# Fitting a nanobody to a DUF3848 protein

How does one binder satisfy a surface that is both greasy and charged? Nonpolar side chains benefit from being covered, while charged groups and exposed backbone need partners to replace the water they lose. Our target, a DUF3848 domain-containing protein from Blautia, presents all of these across a helical face and its neighbouring loops.

Target sequence: MGVKQDYLMRMINDIVRGLALVLTGKKEVRYELPQEQERTEEENLYARILEMADRGEINEAENILLGDFPENTPDYGIMVADFYQHLDEFDDDFLEEHDYSREEILEGLESLAEEYGLTES

Starting nanobody, 118 residues: EVQLVESGGGLVQPGGSLTLSCAASGSNFSELDMAWYRQAPGKKRELVAGITNLGLAVYMDSVKGRFTISRDNAKNSVYLQMNSLRAEDTAVYYCAALDADEYEFNYWGQGTLVTVSS

Folding the sequences together gives this model.
């Protein structure tokens, strides 16, 4: 019985549901990239960030998204929520192999949640 | 099947306080995400506050710091404490529930009117 893993999974899901409510008013919060030729510069950067994560460059991708992303990007909060959900789809072995963890996914989502005023009731 | 009944609306002066209640009947209340929406005349219904089944609360910007959503799973109830009320808070307030298997809020109450006026 994986008590810590169950706790992390429940917390991540709970925060994602809270973010979905505040950012979209729906059950899900995902960013849908347009077809390549229709993307903005910000969307092209986000696509590269997702590709970096898929290659295992997870910390590097996160740093660009959080630290080097253009100011006033439309729906930036939805992109960040989508990014951490993308990371949550990796198994624990892949995350650990690339110097990352499910705890860090939770921490990232908690930081985003604070920005939007989500609180424990 | 979930049925929602709101109460607690009324006339209140600007700067006043009011507590809305929503009683749910049916099964699995503790597994539902709950929300308060409001609709002013001529406007679209908008999210005011939501609370997940594990108790994480979310608020629209204009009510942060003034409104508090909470839930009591033992009483199958959700509450909205409204403080520092303003005229623009005047609306019909609706309780809503989201079943874990649903995509959008699919259970709604009949609404309770809040009027903020001197």
């Amino acid at each position: 019985m994986g008590v810590k893993q169950d706790y992390l999974m429940r917390m991540i899901n709970d925060i994602v549901r809270g973010l979905a409510l505040v950012l979209t008013g729906k059950k899900e919060v995902r960013y849908e990239l347009p077809q390549e030729q229709e993307r903005t510069e910000e969307e092209n950067l986000y696509a590269r960030i997702l590709e970096m994560a898929d290659r295992g460059e997870i910390n590097e991708a996160e740093n660009i998204l959080l630290g080097d992303f253009p100011e006033n990007t439309p729906d930036y909060g939805i992109m960040v929520a989508d990014f951490y959900q993308h990371l949550d789809e990796f198994d624990d072995d892949f995350l650990e192999e690339h110097d990352y963890s499910r705890e860090e996914i939770l921490e990232g989502l908690e930081s985003l949640a604070e920005e939007y005023g989500l609180t424990e009731s | 099947e979930v049925q929602l009944v709101e109460s607690g609306g009324g006339l209140v002066q600007p700067g006043g306080s009011l507590t809305l209640s929503c009683a749910a009947s049916g099964s699995n209340f503790s597994e539902l995400d709950m929300a308060w929406y409001r609709q002013a005349p001529g406007k679209k219904r908008e999210l005011v506050a939501g609370i997940t089944n594990l108790g994480l609360a979310v608020y629209m910007d204009s009510v942060k710091g003034r409104f508090t959503i909470s839930r009591d799973n033992a009483k199958n109830s959700v509450y909205l404490q409204m403080n520092s009320l303003r005229a623009e808070d005047t609306a019909v307030y609706y309780c809503a529930a989201l079943d874990a298997d649903e995509y959008e809020f699919n259970y709604w109450g009949q609404g309770t009117l809040v009027t903020v006026s001197s």

All structures and binding outcomes here are computed rather than measured. Each round makes one substitution in the binder and compares the variant with the running best, initially the starting nanobody.

## Round 1: A57L

True or false: the A57L variant and the start bind about equally? False; the variant is predicted to bind far better, and we keep it. In CDR2, alanine offers only a backbone hydrogen bond to target T119. Leucine retains it and lies against target T119, E120 and S121. That added packing probably explains the gain, although contacts elsewhere also shift.

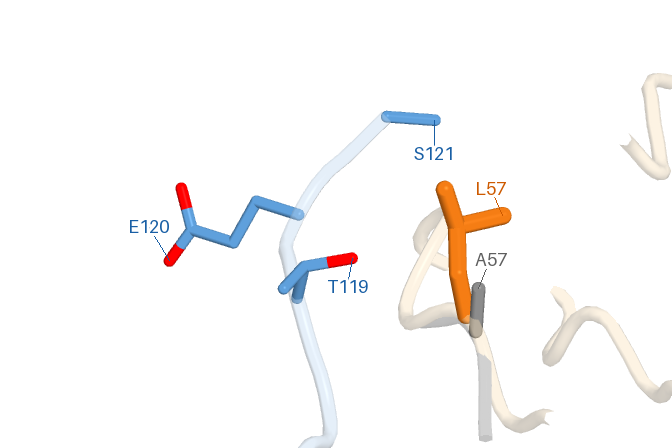
A57L beside target T119, E120 and S121, with the old side chain gray, the new one orange and target residues blue. Dashes in these pictures mark polar contacts in a single prediction; a bond that most other predictions lack is treated as absent in the text.

## Round 2: G50S

Should we expect G50S to boost binding? No, expect a steep decline. This CDR2 glycine only grazes target L21, and with serine the binder cannot be placed reliably. There may be no room for even a small side chain, so glycine stays.

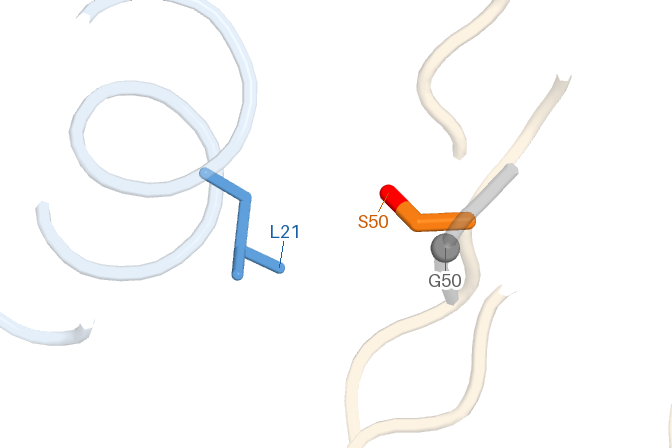
G50S beside target L21.

## Round 3: V58T

Does V58T improve the fit? No, predicted binding worsens greatly. Valine in CDR2 nestles among target G18, L21, V22 and L118, whereas threonine keeps only L118. The two are nearly the same shape, so the likely trouble is a hydroxyl replacing a methyl in a nonpolar patch.

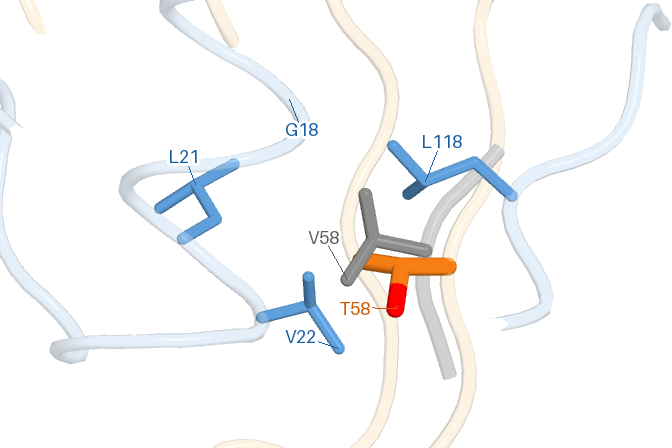
V58T with target G18, L21, V22 and L118.

## Round 4: L57Q

What would you expect from L57Q? Expect much weaker binding. Leucine covers target T119, E120 and S121, while the glutamine variant has no dependable bound structure. A polar amide is presumably a poor replacement for that hydrocarbon surface.

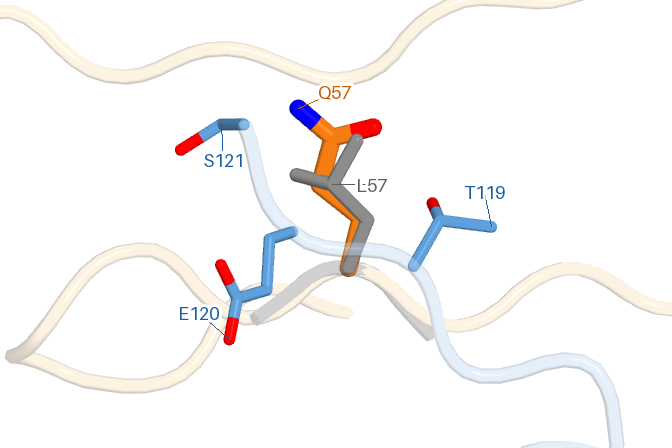
L57Q beside target T119, E120 and S121.

## Round 5: L54Y

How does L54Y stack up against the running best? Far behind in predicted binding. This CDR2 leucine rests on target R10, M11 and D14, and its backbone hydrogen-bonds to D14. Tyrosine leaves the binder's placement uncertain, perhaps because a rigid ring cannot fit the same space.

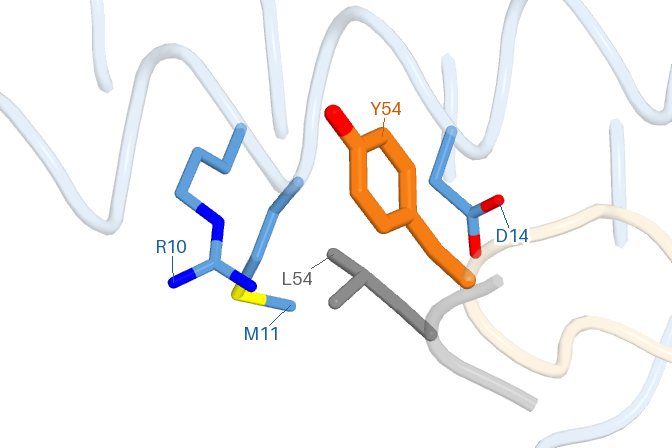
L54Y with target R10, M11 and D14.

## Round 6: I51V

Could I51V cost the binder some grip? No, the modelled grip stays about as before. Isoleucine in CDR2 merely brushes target S121, and valine makes no lasting contact, so there seems little to lose. We retain isoleucine.

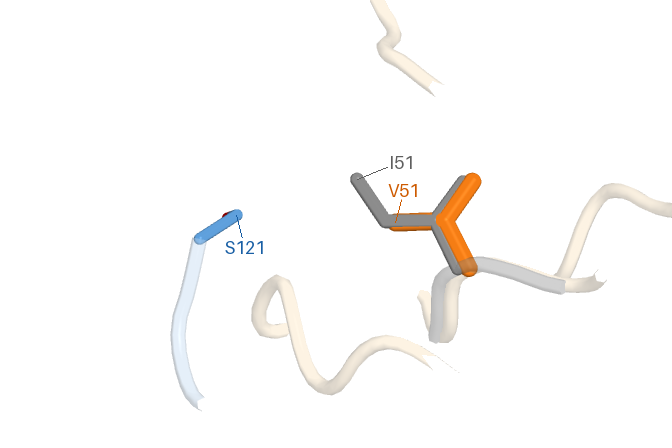
I51V near target S121.

## Round 7: L54F

Is it true that L54F binds about as well as the running best? No, it is predicted to bind far worse. Leucine's fit against target R10, M11 and D14 gives way to an uncertain complex. Phenylalanine lacks tyrosine's hydroxyl, so ring size or shape looks like their shared problem.

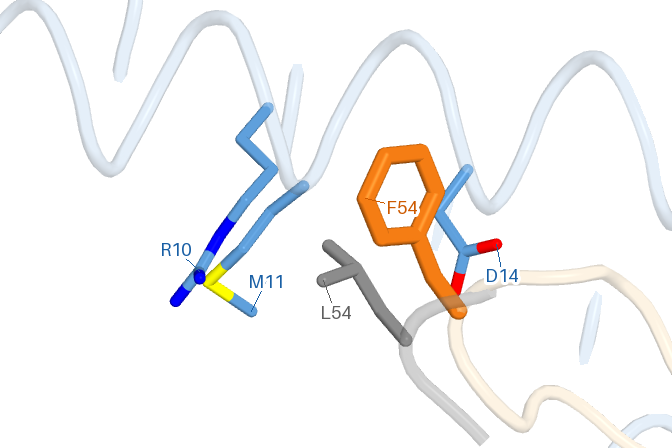
L54F with target R10, M11 and D14.

## Round 8: L54V

Should we expect a boost from L54V? No, expect a large drop. Valine still touches target D14 but loses R10 and M11, and binder T52 loses its hydrogen bond to D14. With both smaller and larger replacements faring badly, this spot appears to need leucine's particular reach and shape.

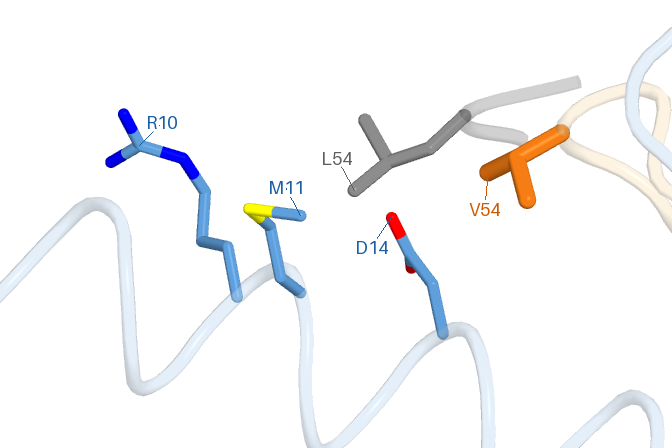
L54V with target R10, M11 and D14.

## Round 9: L57D

Does L57D make the surfaces more complementary? No, computed binding is far worse, and no reliable arrangement emerges. Aspartate would put a short, negative side chain where leucine meets target T119, E120 and S121, plausibly sacrificing packing while repelling E120.

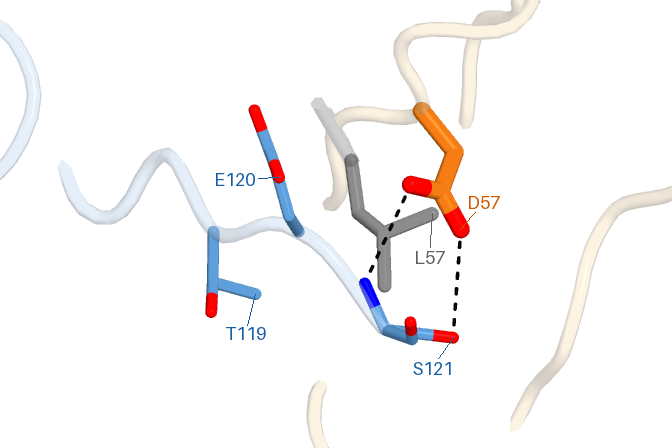
L57D beside target T119, E120 and S121.

## Round 10: G55R

What would you expect if we apply G55R? Much weaker binding is the prediction. This CDR2 glycine hydrogen-bonds through its backbone to target S121, while the arginine variant finds no convincing placement. That close approach may depend on glycine's small size or backbone freedom.

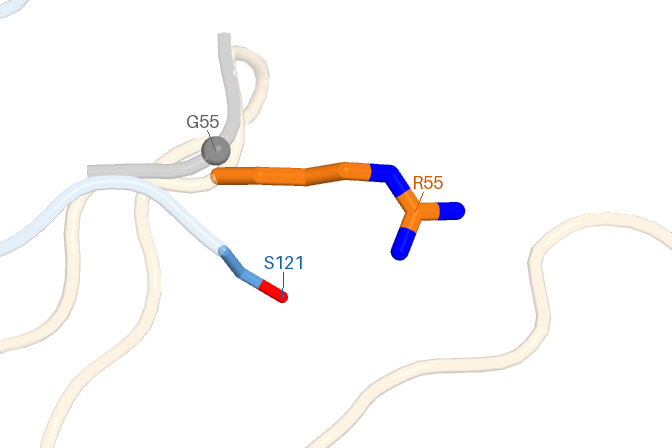
G55R beside target S121.

## Round 11: N53T

Where does N53T stand against the running best? Ahead in predicted binding, so it carries forward. Asparagine in CDR2 only skims target D14 and R17, but threonine hydrogen-bonds to both. A hydroxyl can donate and accept at once, which probably suits this acid and base on adjacent helical turns.

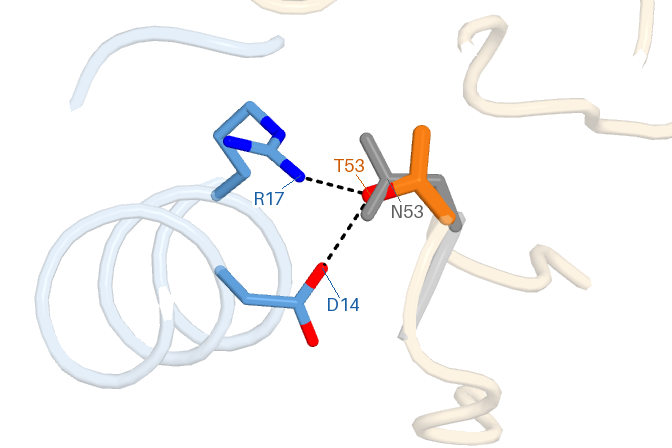
N53T with target D14 and R17.

## Round 12: D99K

Could D99K loosen the binder's hold? Yes, the predicted hold loosens. Aspartate in CDR3 makes a backbone hydrogen bond to target K27, which the new lysine hardly reaches. Reversing the charge may push the loop away from that positive residue, and aspartate stays.

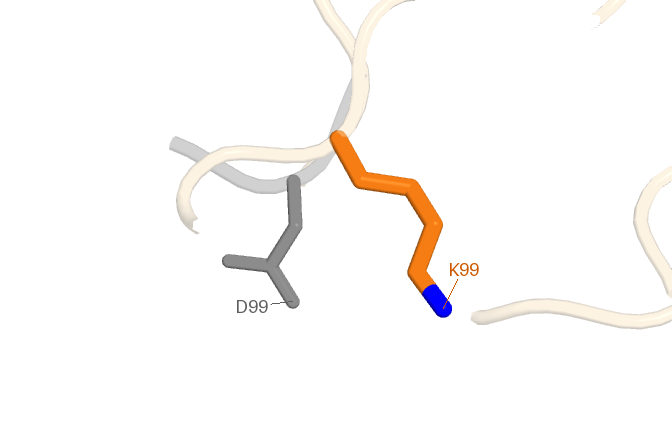
D99K, with no target residue close enough to be drawn.

## Round 13: Y103R

True or false: Y103R leaves binding about equal? True, as modelled. Tyrosine in CDR3 lightly touches target K27 and E28, while arginine settles against E28 without forming a salt bridge. Opposite charges evidently need not pay just by being neighbours. We keep tyrosine.

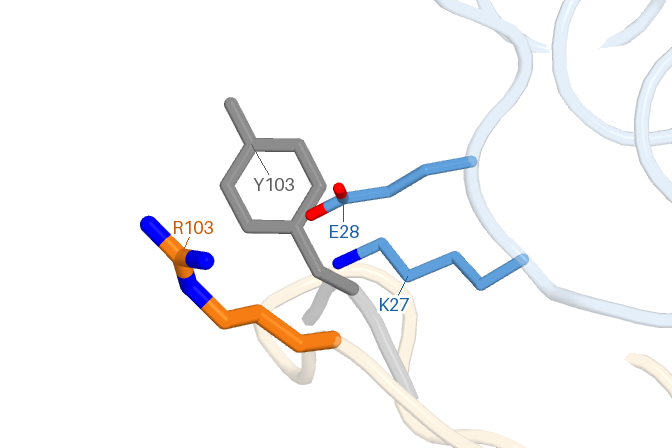
Y103R near target K27 and E28.

## Round 14: L57Y

Should L57Y strengthen binding? No, expect a sharp decline. Tyrosine preserves leucine's contacts and even adds a hydrogen bond to target T119. However, binder L56 loses target L118, and binder V58 loses target G18 and L21. Accommodating the ring seems to disturb the nonpolar packing next door.

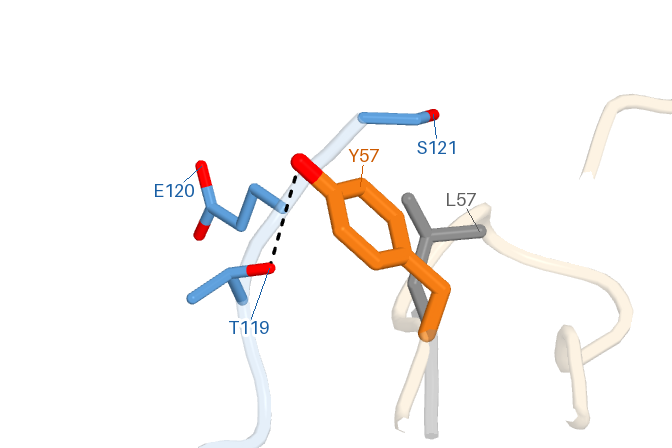
L57Y beside target T119, E120 and S121.

## Round 15: N106D

Does N106D improve complementarity? Yes, predicted binding improves, and this becomes the running best. Asparagine in CDR3 has no persistent partner on the target, whereas aspartate forms a salt bridge with target K27. Size scarcely changes, so the charge is the likely source of the gain.

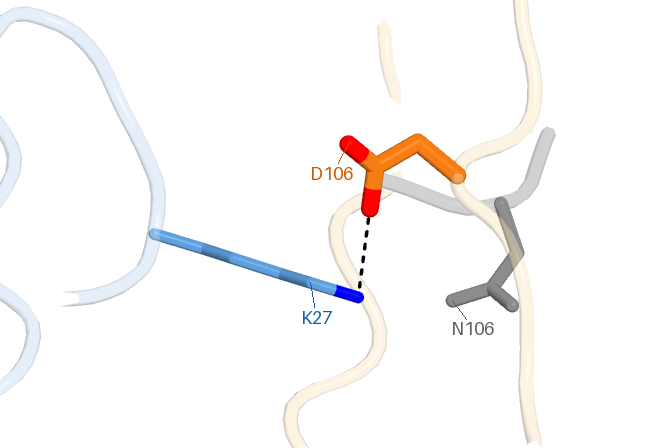
N106D beside target K27.

## Round 16: A100P

What would you expect A100P to do? Expect stronger binding; we carry it forward too. Alanine in CDR3 makes only glancing contact with target R17, while proline's ring presses against it. Proline may also steady the loop, although the contacts cannot establish that.

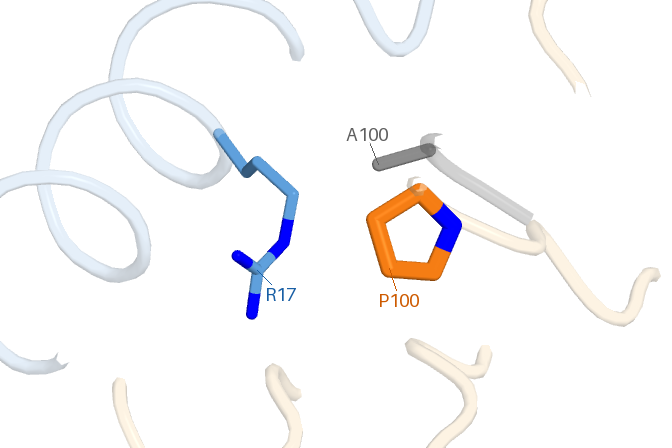
A100P beside target R17.

## Round 17: T52Y

How does T52Y compare with the running best? Its computed binding falls far behind. This CDR2 threonine sits against target D14 and hydrogen-bonds to it. With tyrosine there is no trustworthy complex, probably because its hydroxyl comes on a ring too large for the space.

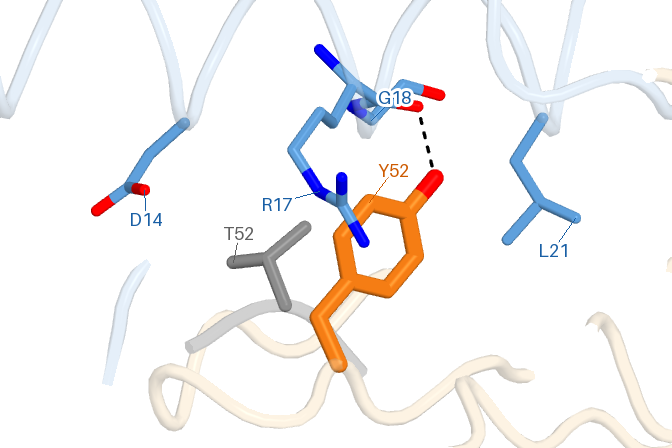
T52Y with target D14, R17, G18 and L21.

## Round 18: E102Q

Could E102Q weaken the grip? No, the predicted grip is about unchanged. Either residue at this CDR3 position hydrogen-bonds to target K27 through its backbone, which may explain why side-chain charge matters little. Glutamate stays.

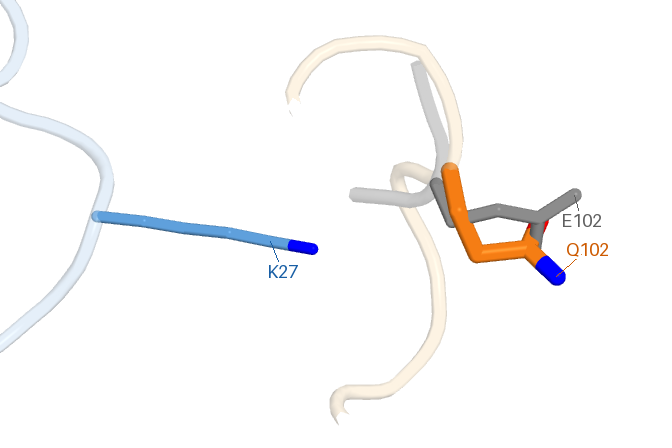
E102Q near target K27.

## Round 19: L57R

True or false: L57R binds about as well as the running best? False; it is predicted to bind worse. Arginine keeps the backbone bond to target T119 and still meets S121, but gives up packing against T119 and E120. Its hydrocarbon stem may partly stand in for leucine, softening the loss.

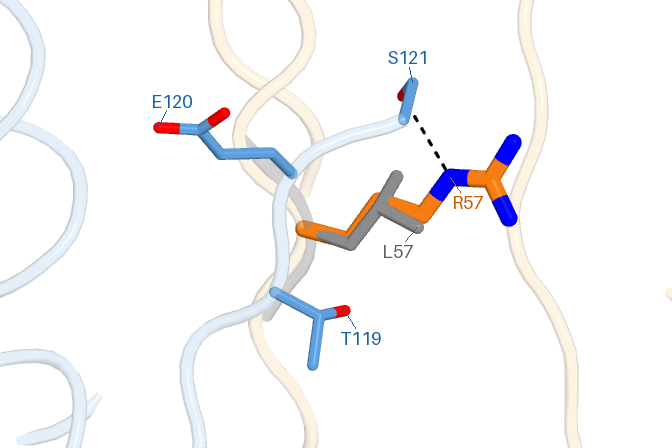
L57R beside target T119, E120 and S121.

## What this target wants

The overall best is A57L+N53T+N106D+A100P, predicted to bind far better than the start, with a confidently modelled interface.

Final sequence: EVQLVESGGGLVQPGGSLTLSCAASGSNFSELDMAWYRQAPGKKRELVAGITTLGLLVYMDSVKGRFTISRDNAKNSVYLQMNSLRAEDTAVYYCAALDPDEYEFDYWGQGTLVTVSS

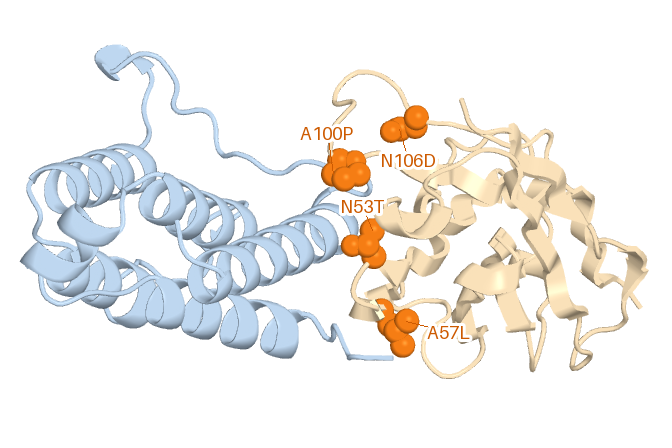
The whole final complex, with the target pale blue, the binder pale orange and the side chains that differ from the start as orange spheres.

The predictions favor a closely fitted CDR2. Binder L54 covers target R10, M11 and D14, and binder V58 fills the nonpolar patch around target L21, V22 and L118. Binder L57 lies along the target's tail, where a medium, branched hydrocarbon does best among those tried. Compact threonines at binder positions 52 and 53 supply hydrogen bonds to target D14, with the latter also reaching R17.

In CDR3, the predictions favor proline at 100 against target R17, and aspartates at 99 and 106 near target K27. Binder positions 102 and 103, like 51 in CDR2, tolerate the substitutions tried.

What should we avoid? The predictions argue against replacing the binder's glycines at 50 and 55, placing aromatic rings at 52, 54 or 57, shortening 54, making 57 or 58 polar, and putting a positive charge at 99. They favor a new contact when the packing around it survives.